An arginine on a loop of the target sat at the meeting point of an antibody's two chains, with an acidic side chain reaching toward it from each. The target was a translation elongation factor-like protein from Anaerolineaceae, and the binder was an antibody Fv.

Target sequence: MEGKKVGEVVHYYDRISVAVIDVRGALKIGDTVHFLGHGSDFQQSISSMQIENEPILQANLGDMIALKTIKPVKRGTTLYVITD

Starting Fv: VH: EVQLVESGGGVVQPGRSLRLSCAASGFTFGIGVLHWVRQAPGKGLEWVAVIIIAVNVKYYADSVKGRFTISRDNSKSTLYLQMNNLRAEDTAVYYCAREIEYGVGGSPSNVGTIEYWGQGTLVTVSS VL: QSVLTQPPSVSAAPGQKVTISCSGSSSNIGARTVSWYQQLPGTAPKLLIYDNNKRLSGIPDRFSGSKSGTSATLGITGLQTGDEADYYCGTLDTSKNTDVFGGGTKLTVL

Backbone model:
């Protein structure tokens, strides 16, 4: 694992293919994130993030964000930013 | 245990407004997916609205779009339905309802599956 | 934009079996999972079946569900007088991203 932990999936809403993330470290558009745990092990780029349907460019500790995912994820799945 | 208790129903004239409340307990309110579902007397269930509380994303049935607003107050664990410009066809028992949680126990998606229902509150729109 | 169609009523004697159909389209039943609800007289609905064929905890195994194509079926065996209720199917309508219920089926146990 080469990433810094930046959050945890609080819930997944399959109606809109969106994970709700409790952010615990800095995230921004363009980051590569790794979803790991509870049967997930995949990476994706962040191309959009939202708070309450409003686009944002970066997220920080304490934010609750919506993030569109390429695969379903379960509550408790950890997010890491890959820093290589 | 999960509990959903509706209130605020009553008799109102057409064109008036009414706000329904649903006091929720027994689950983490802030991540819930909550619905309003109504049932006209002697008729079947009609879905009204849903809110994905954590992200404040909302959907409405066409029959109420533009007139009804679903909302919440996280500090009070309370769901609301603001009903404006009421019509006779809005007469129904209104149920507060909570959707089953995604992925519990490894299950696939159950979008729209309602696990818990309140007792309902009657709204009568009558001249 | 499709409506889930259920027969308005079904009936059978105690101990018998009934099935309740729910017909939809490719944008609802064909694309998403089906749930089934029981509404006893004077009460709120309760969930019986989710994910097409899974029983909610506490629901007897004489209740069963299935889905094929754009149709779903609720089966009830060993009918009891306490099964007299209205039964509704429900699913997501992907064309509008909204929820839909069938029109309901009244079960009479004679």
């Amino acid at each position: 694992m080469e990433g810094k932990k930046v959050g945890e999936v609080v819930h997944y809403y399959d109606r809109i293919s969106v994970a709700v993330i409790d952010v615990r470290g800095a995230l921004k558009i363009g980051d590569t994130v790794h979803f790991l745990g509870h049967g997930s092990d995949f990476q994706q780029s962040i191309s959009s993030m939202q708070i309450e349907n409003e686009p944002i460019l970066q997220a920080n500790l304490g934010d609750m964000i919506a993030l569109k995912t390429i695969k379903p994820v379960k509550r408790g799945t950890t997010l890491y930013v890959i820093t290589d | 245990e999960v509990q959903l208790v509706e209130s605020g129903g009553g008799v109102v004239q057409p064109g008036r407004s009414l706000r329904l409340s649903c006091a929720a307990s027994g689950f983490t309110f802030g991540i819930g997916v909550l619905h309003w579902v109504r049932q006209a007397p002697g008729k079947g269930l009609e879905w009204v609205a849903v809110i994905i509380i954590a992200v404040n994303v909302k959907y409405y049935a066409d029959s109420v779009k533009g007139r009804f607003t679903i909302s919440r107050d996280n500090s009070k664990s309370t769901l609301y339905l603001q009903m404006n410009n009421l019509r006779a066809e809005d007469t129904a028992v209104y149920y507060c309802a909570r959707e089953i949680e995604y992925g519990v126990g490894g299950s696939p998606s159950n979008v729209g599956t309602i696990e818990y229902w309140g007792q309902g509150t009657l709204v009568t729109v009558s001249s | 934009q499709s409506v889930l169609t259920q027969p308005p009523s079904v009936s059978a004697a105690p101990g018998q079996k009934v099935t309740i159909s729910c017909s939809g389209s490719s944008s609802n039943i064909g694309a998403r999972t089906v749930s089934w609800y029981q509404q006893l007289p004077g009460t709120a609905p309760k969930l019986l079946i989710y994910d097409n064929n899974k029983r909610l905890s506490g629901i007897p195994d004489r209740f069963s569900g299935s889905k094929s194509g754009t149709s779903a079926t609720l089966g009830i065996t060993g009918l009891q007088t306490g099964d007299e209720a209205d039964y509704y199917c429900g699913t997501l309508d992907t064309s509008k991203n909204t929820d839909v219920f069938g029109g309901g089926t009244k079960l009479t146990v004679l």

All structures and effects described here were computed, and none was measured in an experiment. Binder residues carry HC or LC for the heavy or light chain and are numbered sequentially along each, without an antibody numbering scheme. Residues with no prefix belong to the target.

That arginine, R15, formed salt bridges with HC E99 and LC D99 and hydrogen bonds with LC N97. Its neighbor D14 paired with LC R32, while HC E101 paired with R75. Mostly nonpolar side chains of CDR-H1 and CDR-H2 covered Y13, I16, V20 and A66. Each variant was made from the best design so far, called the parent, and compared with it.

Under LC L92R, the predicted affinity moved downward. The leucine in CDR-L3 had only grazed R15. The arginine lay against R15 and hydrogen-bonded to its backbone, but also brought two positive charges close together. Repulsion probably outweighed the added contact, and the starting design remained the parent.

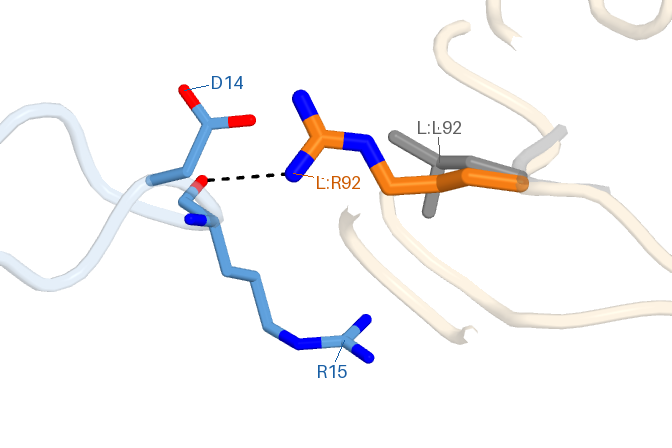
LC L92R beside target D14 and R15, with the old side chain in gray, the new one in orange and target residues in blue. Each close-up shows one of several predicted models, with close polar atoms joined by dashes; the text goes by what most predictions agree on, which may be fewer bonds.

LC D99Y appeared to impair predicted binding severely. It removed the CDR-L3 salt bridge to R15, and the tyrosine could not be placed reliably. Losing the charge was a plausible cause, though the uncertain structure left open what the ring itself did. The mutation was dropped.

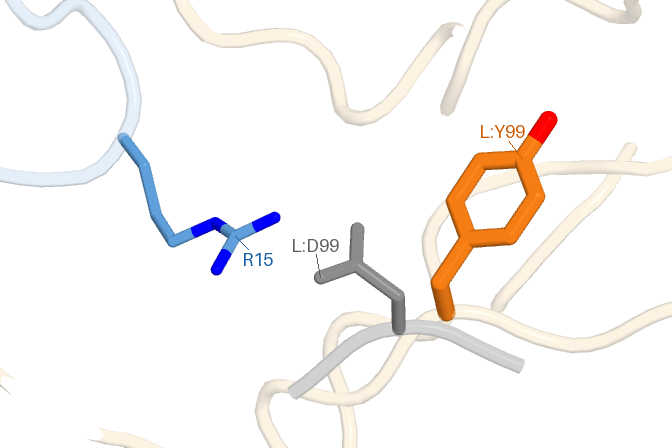
LC D99Y shown with target R15.

Set against the parent, the HC S109I variant was predicted to bind tighter. This CDR-H3 serine had made no lasting contact with the target, and the isoleucine only brushed D14. So light a touch hardly explained the gain, although a branched side chain may have steadied the loop. HC S109I was carried forward.

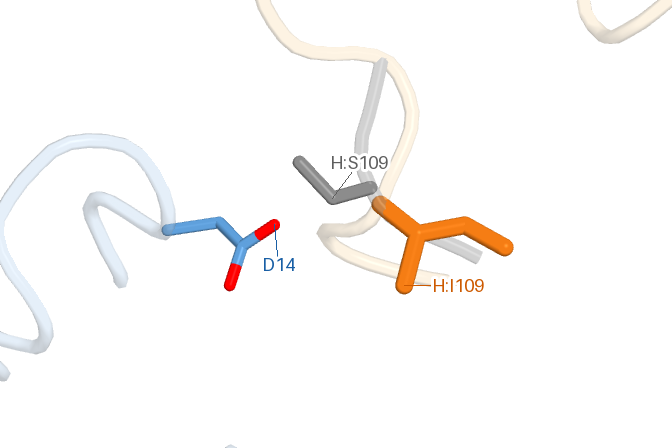
HC S109I shown with target D14.

With LC T98V, the modelled hold on the target was neither tighter nor looser. The CDR-L3 threonine had no consistent partner on the target, and the valine just reached R15. The two side chains have similar shapes, and exchanging a hydroxyl for a methyl seemed to matter little here. The parent kept its threonine.

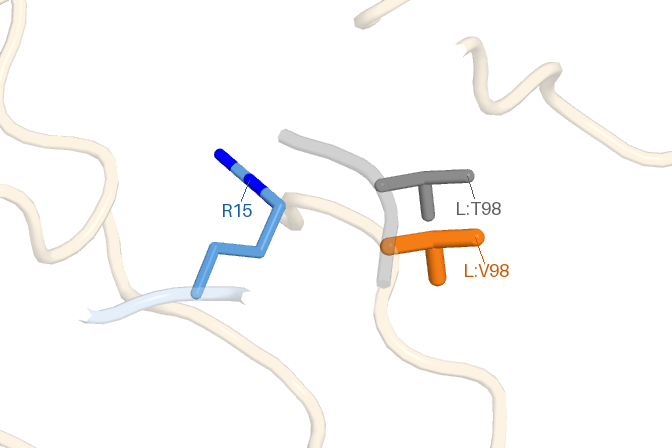
LC T98V shown with target R15.

The LC D99N substitution reduced predicted affinity. Asparagine preserved the size of the aspartate and still hydrogen-bonded to R15, but the salt bridge was gone, as was the contact of HC P108 with Y12. A neutral amide was apparently a poor stand-in for a negative charge beside this arginine, so the aspartate stayed.

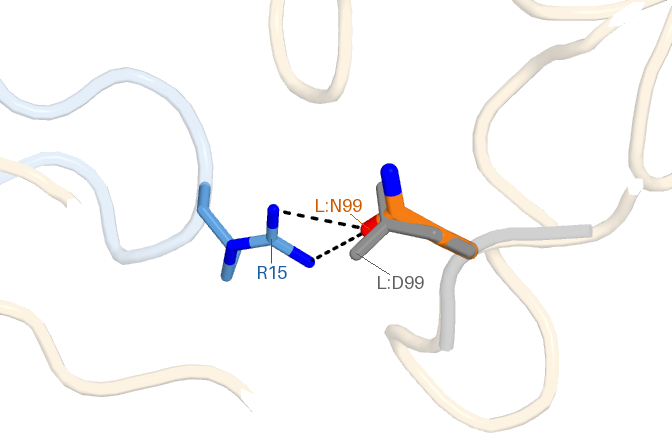
LC D99N shown with target R15.

Once mutated by LC N97Q, the binder was expected to bind less strongly. The CDR-L3 asparagine had rested against R15 and hydrogen-bonded to its backbone, whereas the glutamine bonded to R15 only through its own backbone. HC E101 also lost contact with H11. One extra methylene probably pushed the amide out of position, and the mutation was discarded.

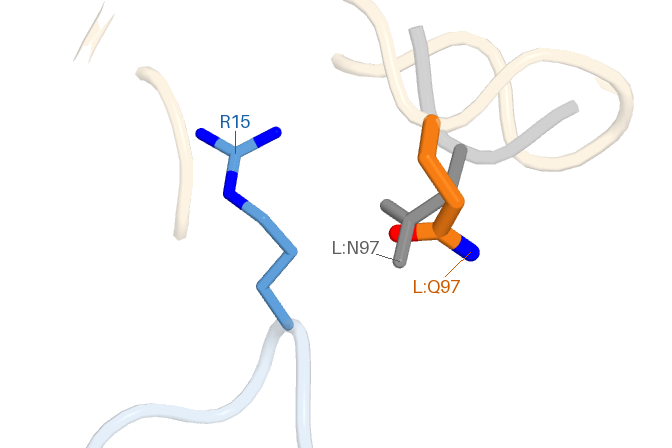
LC N97Q shown with target R15.

Under HC G106D + HC V111R, both in CDR-H3, the computed affinity rose. The glycine had skimmed K74, while the aspartate found no regular partner. The valine had lain against D14 and R15, and the arginine touched only D14, where a positive charge might be welcome even without a salt bridge. Elsewhere, HC V57 gained contact with N53 and HC S107 with K74, and HC I109 replaced HC P108 against Y12. Neither mutation could be credited alone, and both entered the parent.

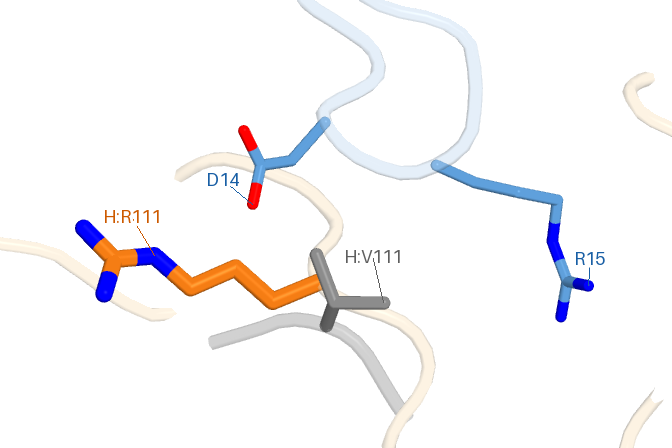
HC V111R shown with target D14 and R15.

HC E101R + LC L92I appeared to weaken modelled binding greatly. In CDR-H3, the new arginine kept the glutamate's contact with H11 and added a hydrogen bond, but placed its positive charge near R75. The LC isoleucine lay against R15, as the leucine now did in the parent. LC N97 lost packing and a hydrogen bond with R15, and HC V57 left N53. Repulsion from R75 was a reasonable suspect, though this pair alone could not settle the matter. Neither mutation was kept.

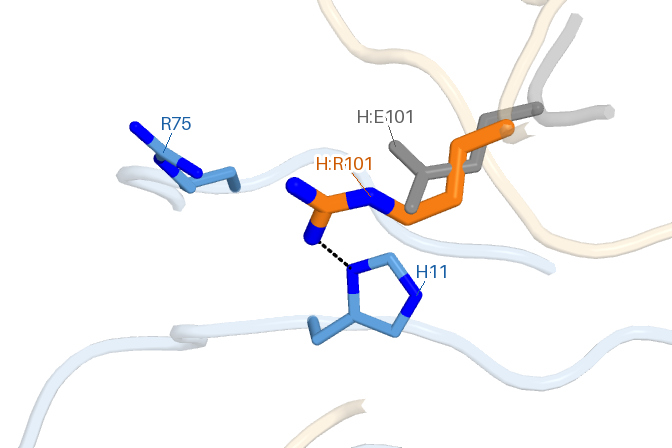
HC E101R shown with target H11 and R75.

Made again on the current parent, the LC D99N variant was predicted to bind far more weakly. The salt bridge to R15 once more became a hydrogen bond. This time HC V55 and HC V57 also parted from N53, and HC S107 from K74. These losses in the other chain suggested that the charge helped seat the whole Fv, and the aspartate was retained.

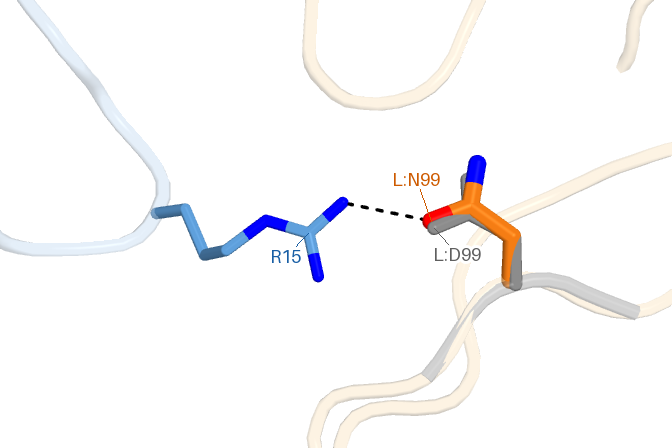
LC D99N on the later parent, shown with target R15.

The change HC I31K left the computed hold on the target much looser. The backbone hydrogen bond from this CDR-H1 position to Y13 survived, but the lysine lost the isoleucine's packing against H11. The contact of HC V57 with N53 and a salt bridge from HC R72 to E52 also disappeared. A compact nonpolar side chain probably covered the histidine better than a flexible charged one, and the parent was unchanged.

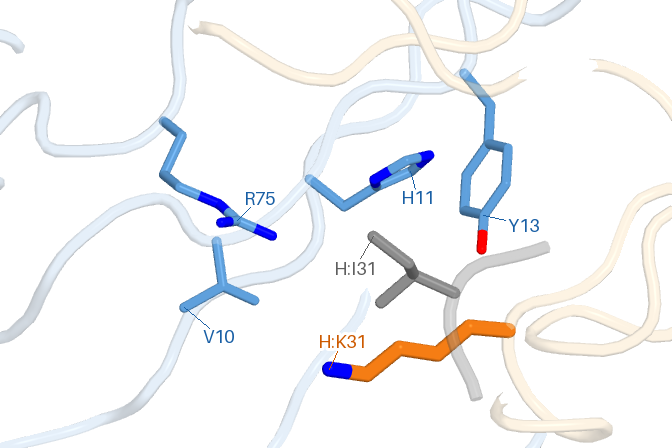
HC I31K shown with target V10, H11, Y13 and R75.

The HC R111Y substitution lowered predicted affinity. Where the arginine had touched only D14, the tyrosine reached both D14 and R15, and HC Y102 settled against H11 and Y12. In exchange, HC N110 lost a hydrogen bond to H11, HC V57 left N53 and HC S107 left K74. The added aromatic packing apparently did not repay these losses or the removal of a positive charge near D14. The arginine stayed.

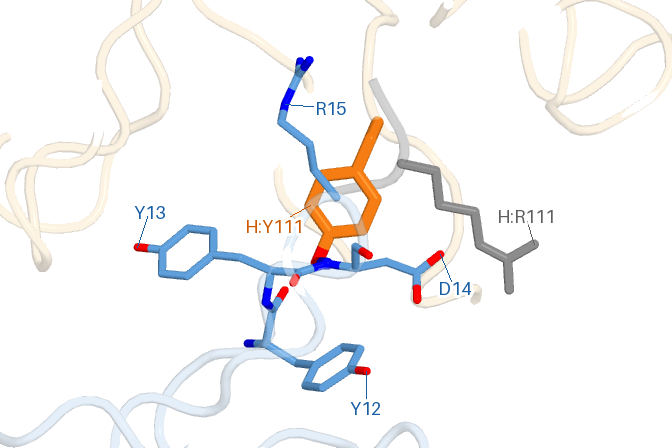
HC R111Y shown with target Y12, Y13, D14 and R15.

Given LC L92I alone, the binder was expected to bind about as strongly as its parent. Both isomers rested against R15, and the loss of a hydrogen bond from LC N97 to R15 carried no evident cost. The leucine was kept. Because this variant isolated half of HC E101R + LC L92I, it pointed to HC E101R as the likely source of that earlier drop.

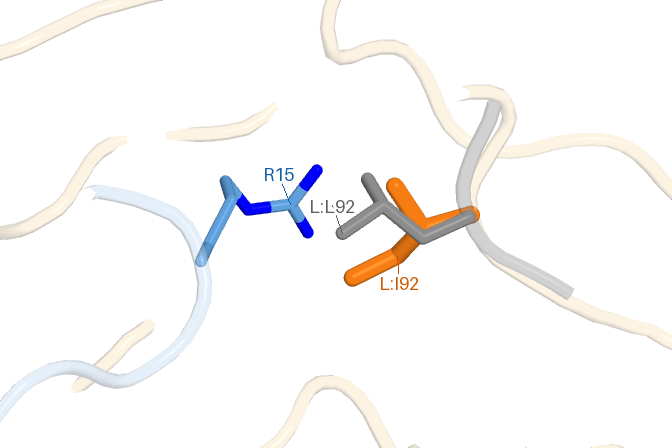
LC L92I shown with target R15.

Under HC I52V + LC R32K, the predicted affinity fell steeply. The shorter valine in CDR-H2 still touched Y13 but no longer reached I16, while the lysine in CDR-L1 maintained the salt bridge to D14. HC I31 also came away from H11, and LC N97 lost packing and a hydrogen bond with R15. A gap over I16 or an altered geometry at D14 could have contributed, but the two mutations were not separated. Both were dropped.

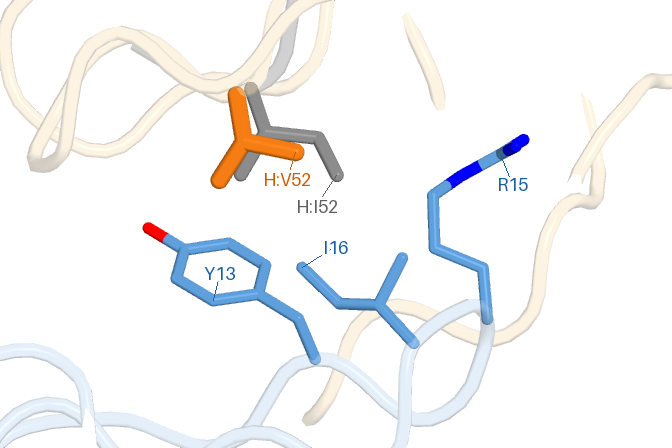
HC I52V shown with target Y13, R15 and I16.

HC V55E appeared to impair binding in the model. The CDR-H2 valine had sat against A66 and shared a backbone hydrogen bond with N53, whereas the glutamate lay against Y13 and I16. HC I52 gained contact with R15, and HC Y102 with K74 and R75, but the links from HC V57 to N53, HC R72 to E52 and HC S107 to K74 were lost. A carboxylate is costly to strip of water and probably suited this nonpolar patch poorly. The valine remained.

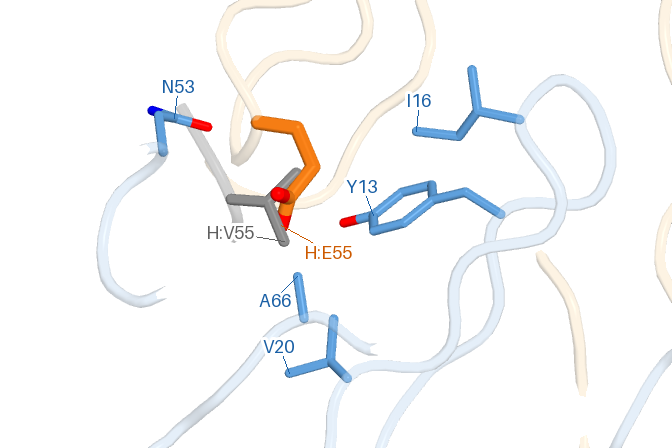
HC V55E shown with target Y13, I16, V20, N53 and A66.

Compared with the parent, the HC A54F variant was computed to bind tighter. In the parent, this CDR-H2 alanine touched only Y13, while the phenylalanine reached Y13, V20, M64, I65 and A66. The ring seemed to cover a hydrophobic surface too broad for a methyl group. The gain came even though HC I31 left H11 and HC V55 gave up its contacts with N53 and A66. HC A54F joined the parent.

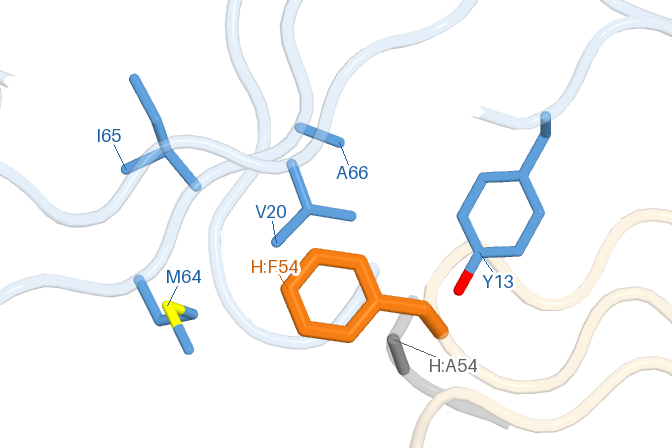
HC A54F shown with target Y13, V20, M64, I65 and A66.

With HC G30N + HC Y102N, the predicted hold on the target loosened. Neither glycine nor asparagine engaged the target from the CDR-H1 position. In CDR-H3, the tyrosine had lightly touched H11 and R75, and its replacement hydrogen-bonded to R75 through the binder's backbone. HC F54 gained a backbone bond with N53, while LC L92 lost contact with R15. These contacts did not clearly account for the decline, and the pair was set aside.

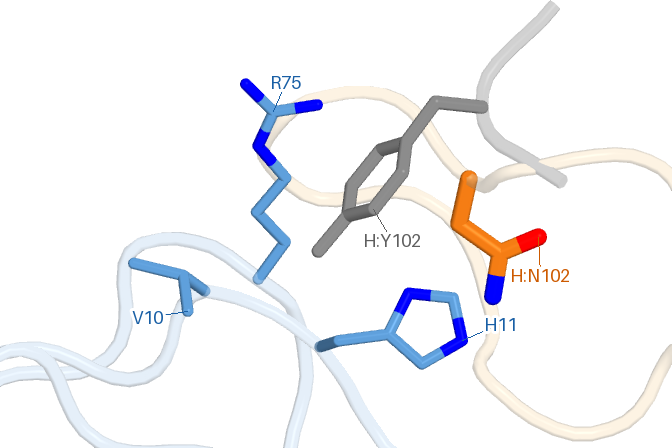
HC Y102N shown with target V10, H11 and R75.

The HC S107G + LC D99V substitutions sharply reduced predicted affinity. The CDR-H3 serine had leaned on K74, which the glycine scarcely reached. The valine gave up the salt bridge to R15 without finding another stable contact, and HC I52 slipped off I16. The earlier variants at LC D99 made the lost charge the likelier cause, although a share for the glycine could not be excluded. Neither was adopted.

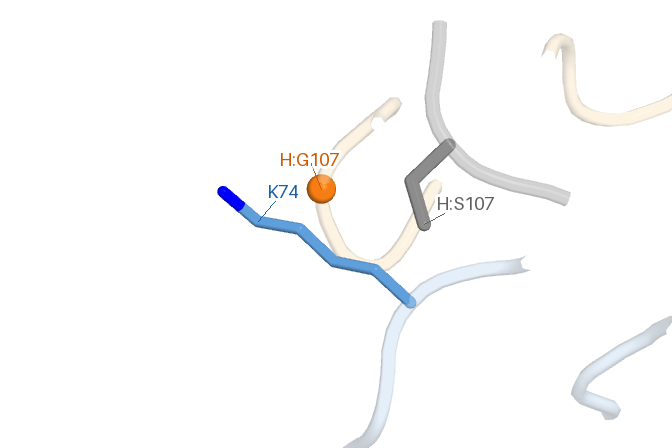
HC S107G shown with target K74.

The best design overall carried HC A54F + HC G106D + HC S109I + HC V111R, with the LC unchanged. It was predicted to bind far better than the starting Fv, and its interface was modelled with confidence.

Final Fv: VH: EVQLVESGGGVVQPGRSLRLSCAASGFTFGIGVLHWVRQAPGKGLEWVAVIIIFVNVKYYADSVKGRFTISRDNSKSTLYLQMNNLRAEDTAVYYCAREIEYGVGDSPINRGTIEYWGQGTLVTVSS VL: QSVLTQPPSVSAAPGQKVTISCSGSSSNIGARTVSWYQQLPGTAPKLLIYDNNKRLSGIPDRFSGSKSGTSATLGITGLQTGDEADYYCGTLDTSKNTDVFGGGTKLTVL

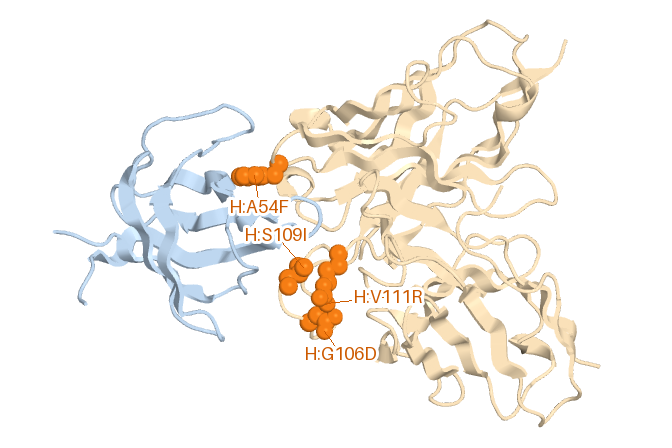
The final complex, with the target in pale blue, the binder in pale orange and side chains that differ from the start as orange spheres.

Taken together, the predictions favored a binder that met R15 with acidic side chains at HC E99 and LC D99, a short amide at LC N97 and an aliphatic residue at LC position 92. Beside D14 they favored keeping LC R32 and preferred arginine to tyrosine at HC position 111. CDR-H3 ran along the neighboring strand, with HC I109 against Y12 and backbone hydrogen bonds from HC P108 and HC N110. The nonpolar face was best served by an aromatic ring at HC position 54, spanning Y13, V20 and M64 to A66, with hydrophobic residues retained at HC I31, HC I52 and HC V55.

The predictions disfavored removing the charge of LC D99, placing a positive charge next to R15 or R75, and putting charged side chains at HC positions 31 and 55. Several variants gained a hydrogen bond and still lost predicted affinity, so matching charges and covering nonpolar surface appeared to be the better guides for this target.